Interviewer: How does an antibody hold a surface where greasy side chains lie among charged ones? That is the problem at this site on an integrase DNA-binding domain-containing protein from Acidobacteriaceae.

The target sequence is MELTIKEIENAKPRDKRYKMADGGGVCLLISPSGAKLWVWRYRIGGAEKNMAFGEYLLVTLKEARELHFAARKTLDSGIDPMAELPNAFLS

The starting antibody Fv is VH: EVQLVESGGGLVQPGGSLRLSCATSGYDLDFYSTHWMRQAPGKGLEWVAGIDNVWDDISYADSVKGRFTISVDKSKNTLYLQMNSLRAEDTAVYYCARDGRGGGFLLGGGLAVWGQGTLVTVSS VL: DIQMTQSPSSLSASVGDRVTITCRASQDIYGSLNWYQQKPGKAPKLLIYYASRLQSGVPSRFSGSGSGTDYTLTISSLQPEDFATYYCQQDFNTSWTFGAGTKVEIK

Backbone model:
Amino acid sequence: MELTIKEIENAKPRDKRYKMADGGGVCLLISPSGAKLWVWRYRIGGAEKNMAFGEYLLVTLKEARELHFAARKTLDSGIDPMAELPNAFLS
Amino acid sequence: EVQLVESGGGLVQPGGSLRLSCATSGYDLDFYSTHWMRQAPGKGLEWVAGIDNVWDDISYADSVKGRFTISVDKSKNTLYLQMNSLRAEDTAVYYCARDGRGGGFLLGGGLAVWGQGTLVTVSS
Amino acid sequence: DIQMTQSPSSLSASVGDRVTITCRASQDIYGSLNWYQQKPGKAPKLLIYYASRLQSGVPSRFSGSGSGTDYTLTISSLQPEDFATYYCQQDFNTSWTFGAGTKVEIK
Repeated sequence: MELTIKEIENAKPRDKRYKMADGGGVCLLISPSGAKLWVWRYRIGGAEKNMAFGEYLLVTLKEARELHFAARKTLDSGIDPMAELPNAFLS
Repeated sequence: EVQLVESGGGLVQPGGSLRLSCATSGYDLDFYSTHWMRQAPGKGLEWVAGIDNVWDDISYADSVKGRFTISVDKSKNTLYLQMNSLRAEDTAVYYCARDGRGGGFLLGGGLAVWGQGTLVTVSS
Repeated sequence: DIQMTQSPSSLSASVGDRVTITCRASQDIYGSLNWYQQKPGKAPKLLIYYASRLQSGVPSRFSGSGSGTDYTLTISSLQPEDFATYYCQQDFNTSWTFGAGTKVEIK
């Protein structure tokens, strides 16, 4: 199931956070505050791992898919893409 | 500033129950994982339980599974550890800690912010 | 569970010494290894995450390296405030484990 920009922009906060799937393990997480976060659940070495690609608006749907594609290539090479992410500037 | 403060420790008999609290401030629980660790007197660190509000994941160490329950009350910015059926080997200082990433990124990446701990003694 | 074998269990060193602590995982953990420092009566402090990334506020004399199953914490020139117990910890899967610790003592 693939998201559209219209679906993303019409997504409203709920009492509990929820996820909207884009495919390949990529989801948009909607918090009760209304923040929207791109997240990816993947597996390596028999373990489930989680990664965030960034917040919607700073990271567009297209950019999230591009980040996913790059991260999946790293994963397919046997490397945990989480360990190779550059340190984001944290404020 | 990110802060975690544990409370609720004390003396309890084997088979008893105790609830620990971890008061959090300075961050949004929705975007981080928060964990309980313990350290028996003179011993090393042991991870006990974790809760990840990004993915709604809860996980427990095998030694406490079925006896301990981790939970969060976001309205109070407080993490809890309900400890039931306590045993002498559960005697330890209990710490809560938050993962090291911020700014709306990532779960995991080490436990960067720790509380100062609360002592639980299980003795008859 | 992933067993973390940390060595040595203790060591004695002088100020200025280069100190190396190792941690071996029972399986590949793909770099999901953290290092902590703990002083008596205090909470642990994160030094290194993802095998080699220096936590903010940690002096540059601390470094981490390794991959697969074998990981190393190095202190390039030991300082008086570095006498402590050091722990490795894996967060690769949902059952996190610590090494048994390495106590670094004054010689």

Designer: It has to cover the nonpolar patches while leaving the charges with partners or water. Every structure and binding effect I describe is computed, not measured. Numbering runs sequentially along each chain; binder residues carry VH or VL, and the rest are the target's.

Interviewer: Would VH W55F tighten or loosen the grip?

Designer: Neither, the prediction suggests. In CDR-H2, tryptophan lies against K19, V39, W40, R41 and N50, and hydrogen-bonds to N50. Phenylalanine keeps only the nonpolar contact with V39 and N50, while VH V54 gains a backbone hydrogen bond to R17. A smaller ring seems sufficient, but the starting design remains the current lead.

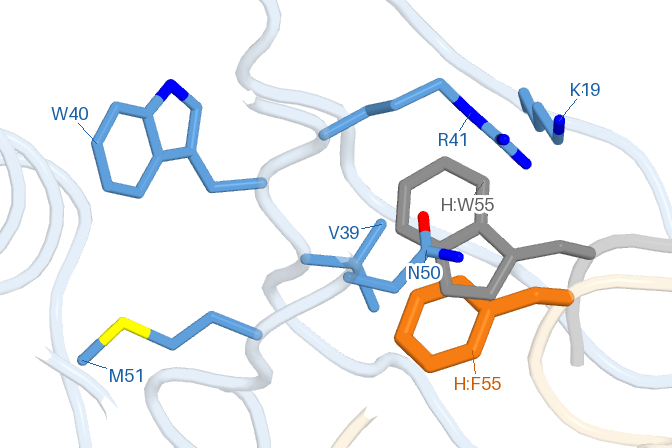
VH W55F near target V39, R41 and N50, with the old side chain gray, the new one orange and target residues blue. The close-ups each come from a single predicted structure, whose polar contacts are dashed; the description keeps to bonds found in a majority of the models.

Interviewer: Classify the effect of VL F92N on binding: increased, decreased or unchanged?

Designer: Sharply decreased, by prediction. This CDR-L3 phenylalanine covers I44, G45, A47 and K49, and its backbone hydrogen-bonds to K49. With asparagine, no reliable bound arrangement emerges. A small polar amide probably cannot replace the ring on that largely nonpolar patch.

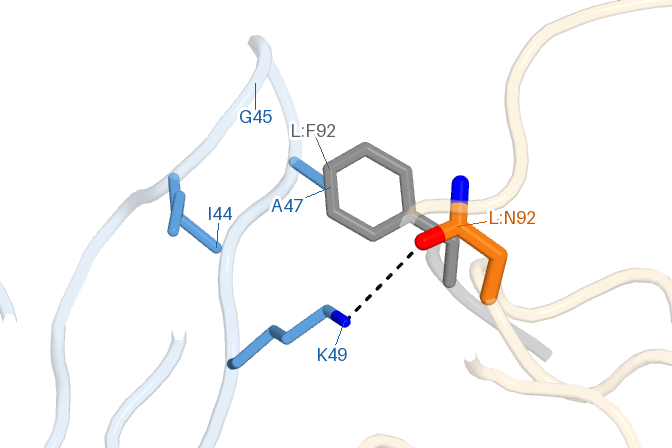
VL F92N beside target I44, G45, A47 and K49.

Interviewer: Is VH N53P worse at binding than the current lead?

Designer: No, it is predicted to be better, and it becomes the current lead. Proline preserves the backbone hydrogen bond to R17 and also rests against that residue, while VH D52 gains a hydrogen bond to N50. Its ring may hold CDR-H2 in a useful shape.

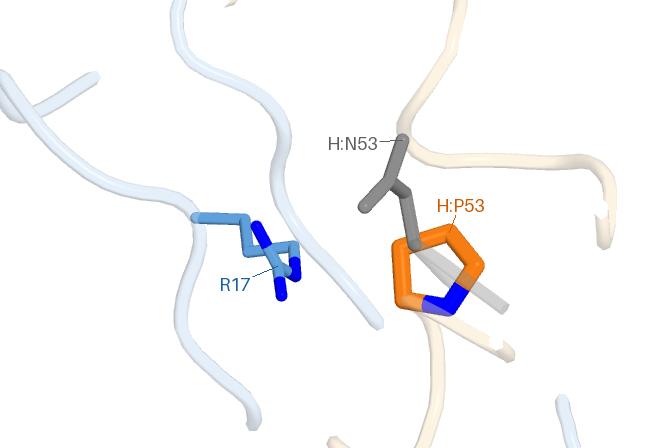
VH N53P beside target R17.

Interviewer: A colleague thinks the next round's mutation, VL T94S, weakens binding. Is that true?

Designer: No, the modelled binding is stronger, so it carries forward. Neither threonine nor serine at this CDR-L3 position touches the target consistently, and VH P53 no longer rests against R17. The contacts do not explain the gain.

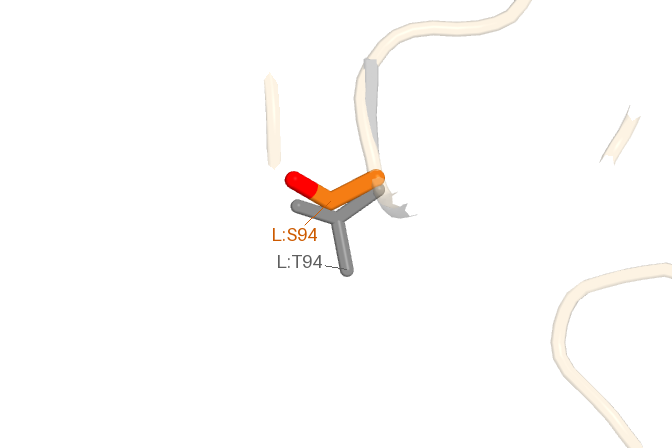
VL T94S, with no target residue close enough to be drawn.

Interviewer: Does VL R53H tighten or loosen the hold?

Designer: Likely neither, in the model, so arginine stays. From CDR-L2 it hydrogen-bonds to the backbone of M82, A83 and L85. The shorter histidine keeps the bond to A83 and leans against P86, which may offset the lost reach.

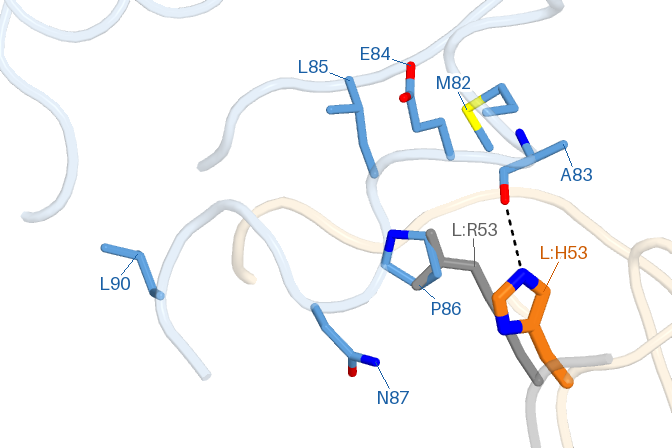
VL R53H near target M82, A83, L85 and P86.

Interviewer: How would you classify VH F105R, VH L106P and VL S32Y together?

Designer: Predicted binding is essentially unchanged, and none is kept. In CDR-H3, arginine only grazes A52, where phenylalanine sat snugly. Proline trades leucine's contacts with N50, M51 and M82 for glancing ones with M51, A52 and L85. In CDR-L1, tyrosine replaces serine's hydrogen bond to K49 by lying against it and bonding to D80. Gains and losses may cancel, but I cannot separate them.

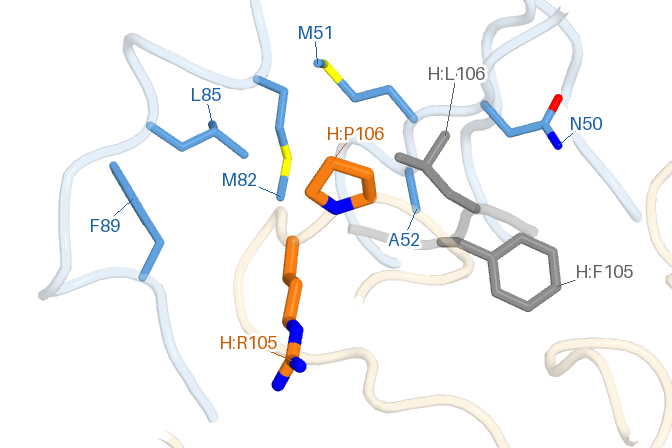
VH L106P and VH F105R near target M51, A52 and L85, with the old binder laid onto the new pose.

Interviewer: Is VH F31H a worse binder than the current lead?

Designer: Yes, it is predicted to be far worse. This CDR-H1 phenylalanine nestles among L29, S31, A35 and L37, whereas histidine merely brushes S31. Being smaller and more polar, it probably suits those leucines poorly, even though it is also aromatic.

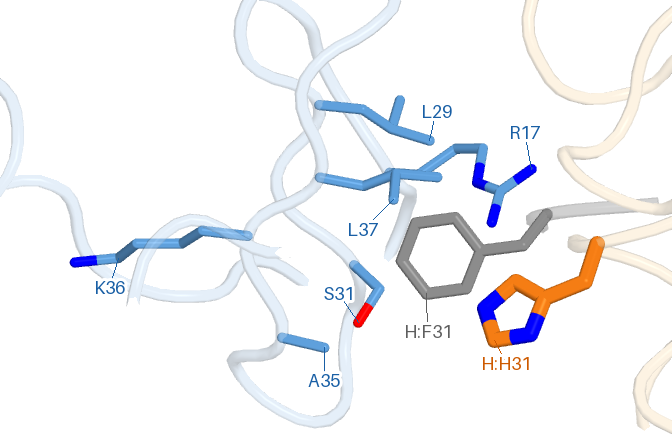
VH F31H near target L29, S31, A35 and L37.

Interviewer: My colleague expects poorer binding from VH L29I, VH D52R and VH F105R combined. Your opinion?

Designer: The prediction agrees, by a wide margin. VH position 29 makes no lasting contact either way. VH D52R loses the hydrogen bond to N50, and VH F105R shifts from A52 to F89. The salt bridge from VH D30 to R17 also disappears. Extra positive charge near a basic surface may hurt, but no single mutation can be blamed.

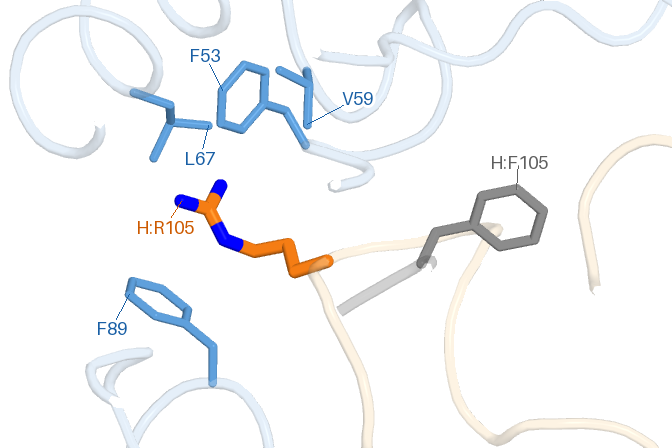
VH F105R near target F53, L67 and F89, with the old binder laid onto the new pose.

Interviewer: Would VL N93G tighten or loosen the grip?

Designer: Loosen it greatly, according to the model. Asparagine only skims A47, glycine makes no stable contact, and VH L106 loses M82. That seems too little to explain the drop. Glycine may make CDR-L3 too flexible to position the neighbouring VL F92.

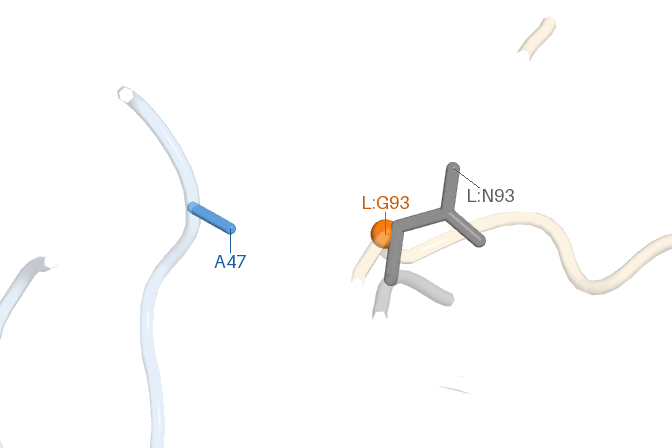
VL N93G near target A47.

Interviewer: Is binding increased, decreased or unchanged with VH L106W?

Designer: About unchanged in the prediction, so leucine stays. Tryptophan retains M51 and M82 but gives up N50, while VH F105 picks up F89. There appears to be room for bulk here without any reward for it.

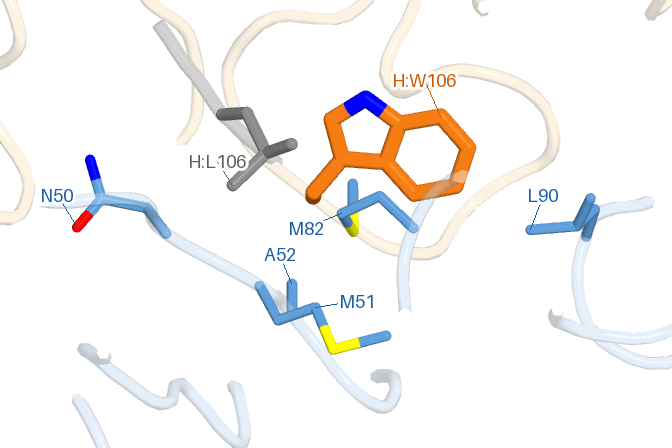
VH L106W near target N50, M51 and M82, with the old binder laid onto the new pose.

Interviewer: Does VL F92A bind worse than the current lead?

Designer: Yes, far worse by prediction. Removing the ring that covers I44, G45 and A47 again leaves no dependable model of the complex. Alanine is nonpolar, so polarity alone cannot explain both losses at this position. The patch seems to need a large hydrophobic surface.

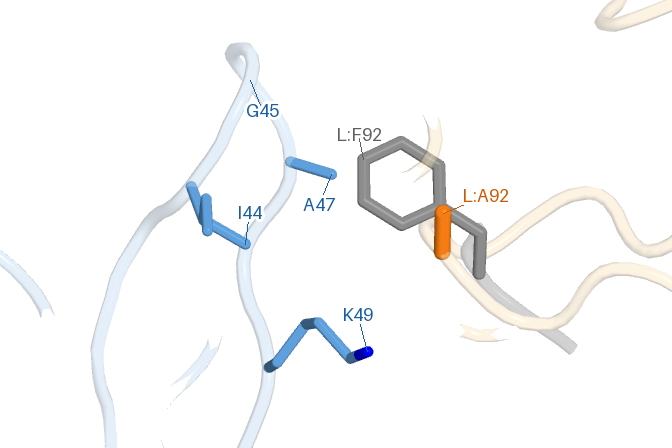
VL F92A beside target I44, G45, A47 and K49.

Interviewer: My colleague suspects VH G103M weakens binding. Is that so?

Designer: No, computed binding is comparable, and glycine stays. It scarcely reaches L90, whereas methionine extends from CDR-H3 to L37 and E55. The added contact may be offset by the cost of ordering a flexible side chain.

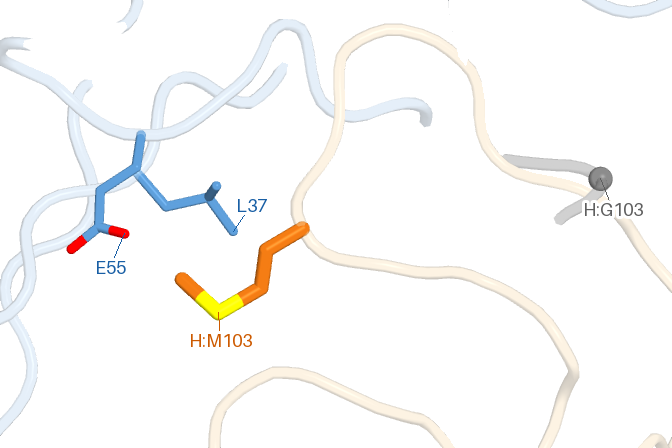
VH G103M near target L37 and E55, with the old binder laid onto the new pose.

Interviewer: Do VH V54M, VH D56E and VH G103V together tighten or loosen the hold?

Designer: They are predicted to loosen it. Methionine keeps V39, exchanges L29 for N50, and moves the backbone hydrogen bond from K19 to R17. Glutamate touches R17 without aspartate's salt bridge, and the new valine reaches L37. The binder shifts, and VH F31 loses L29 and S31. Longer side chains may crowd CDR-H2, though their separate effects are unknown.

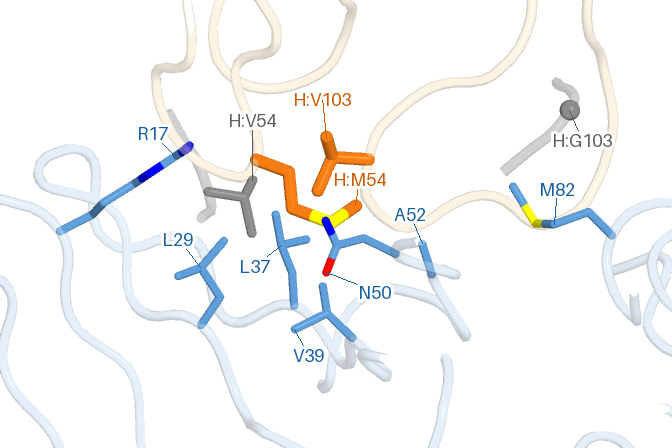
VH V54M and VH G103V near target R17, L29, L37, V39 and N50.

Interviewer: How do you classify the effect of VH D30E?

Designer: Decreased binding is predicted. In CDR-H1, aspartate lies against R17 and forms a salt bridge with it; glutamate hydrogen-bonds to S31 instead. The charge is the same, so the extra methylene probably misplaces the carboxylate.

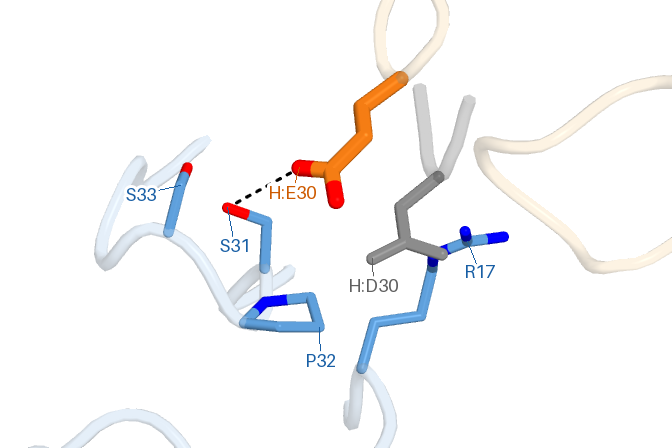
VH D30E near target R17 and S31.

Interviewer: Is the variant with VH D57K, VH L106P and VL Y49Q worse than the current lead?

Designer: No, it is predicted to bind better, and it becomes the current lead. Lysine gives up the CDR-H2 salt bridge to R41. Proline keeps M51 and exchanges N50 and M82 for L85, while VH F105 gains F53. Framework position VL 49 has no persistent contact before or after. Proline may reshape CDR-H3 helpfully, but it also appeared in a neutral round, and nothing isolates its contribution.

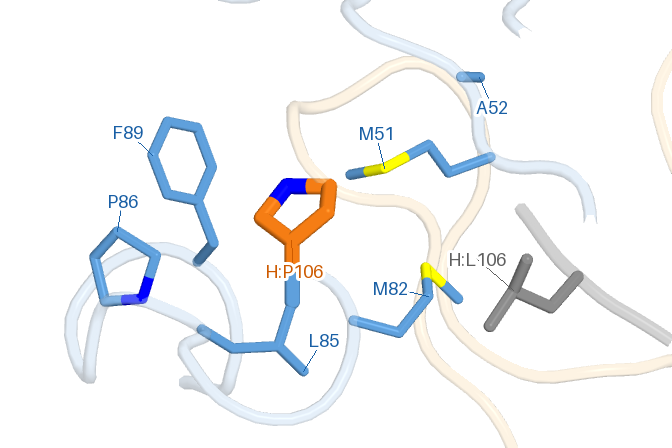
VH L106P near target M51, M82 and L85, with the old binder laid onto the new pose.

Interviewer: Which design comes out best overall?

Designer: That one, carrying VH N53P, D57K and L106P with VL Y49Q and T94S. It is predicted to bind far better than the start, with moderate confidence in the interface.

Its sequence is VH: EVQLVESGGGLVQPGGSLRLSCATSGYDLDFYSTHWMRQAPGKGLEWVAGIDPVWDKISYADSVKGRFTISVDKSKNTLYLQMNSLRAEDTAVYYCARDGRGGGFPLGGGLAVWGQGTLVTVSS VL: DIQMTQSPSSLSASVGDRVTITCRASQDIYGSLNWYQQKPGKAPKLLIQYASRLQSGVPSRFSGSGSGTDYTLTISSLQPEDFATYYCQQDFNSSWTFGAGTKVEIK

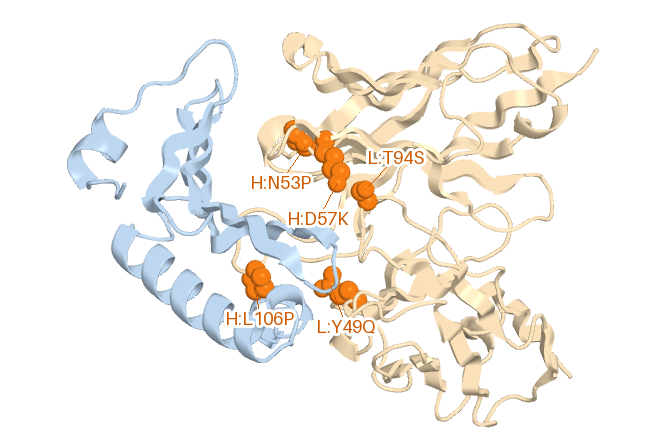
The whole final complex, with the target pale blue, the binder pale orange and side chains that differ from the start as orange spheres.

Interviewer: What does this target want from a binder?

Designer: The predictions favor large hydrophobic rings at VH 31, against L29, A35 and L37, and at VL 92, over I44, G45 and A47. Around R17 they favor aspartate at VH 30, proline at VH 53 and, less certainly, aspartate at VH 56. They also favor serine over threonine at VL 94, for unclear reasons.

VH F105 and VH P106 cover the nonpolar region around M51, though neither is shown to be essential. VH 55, VH 103, VH 106 and VL 53 tolerate the single replacements tried, and the salt bridge to R41 appears dispensable. The predictions argue against shrinking either key ring or making it polar, putting glycine at VL 93, or lengthening the acid at VH 30.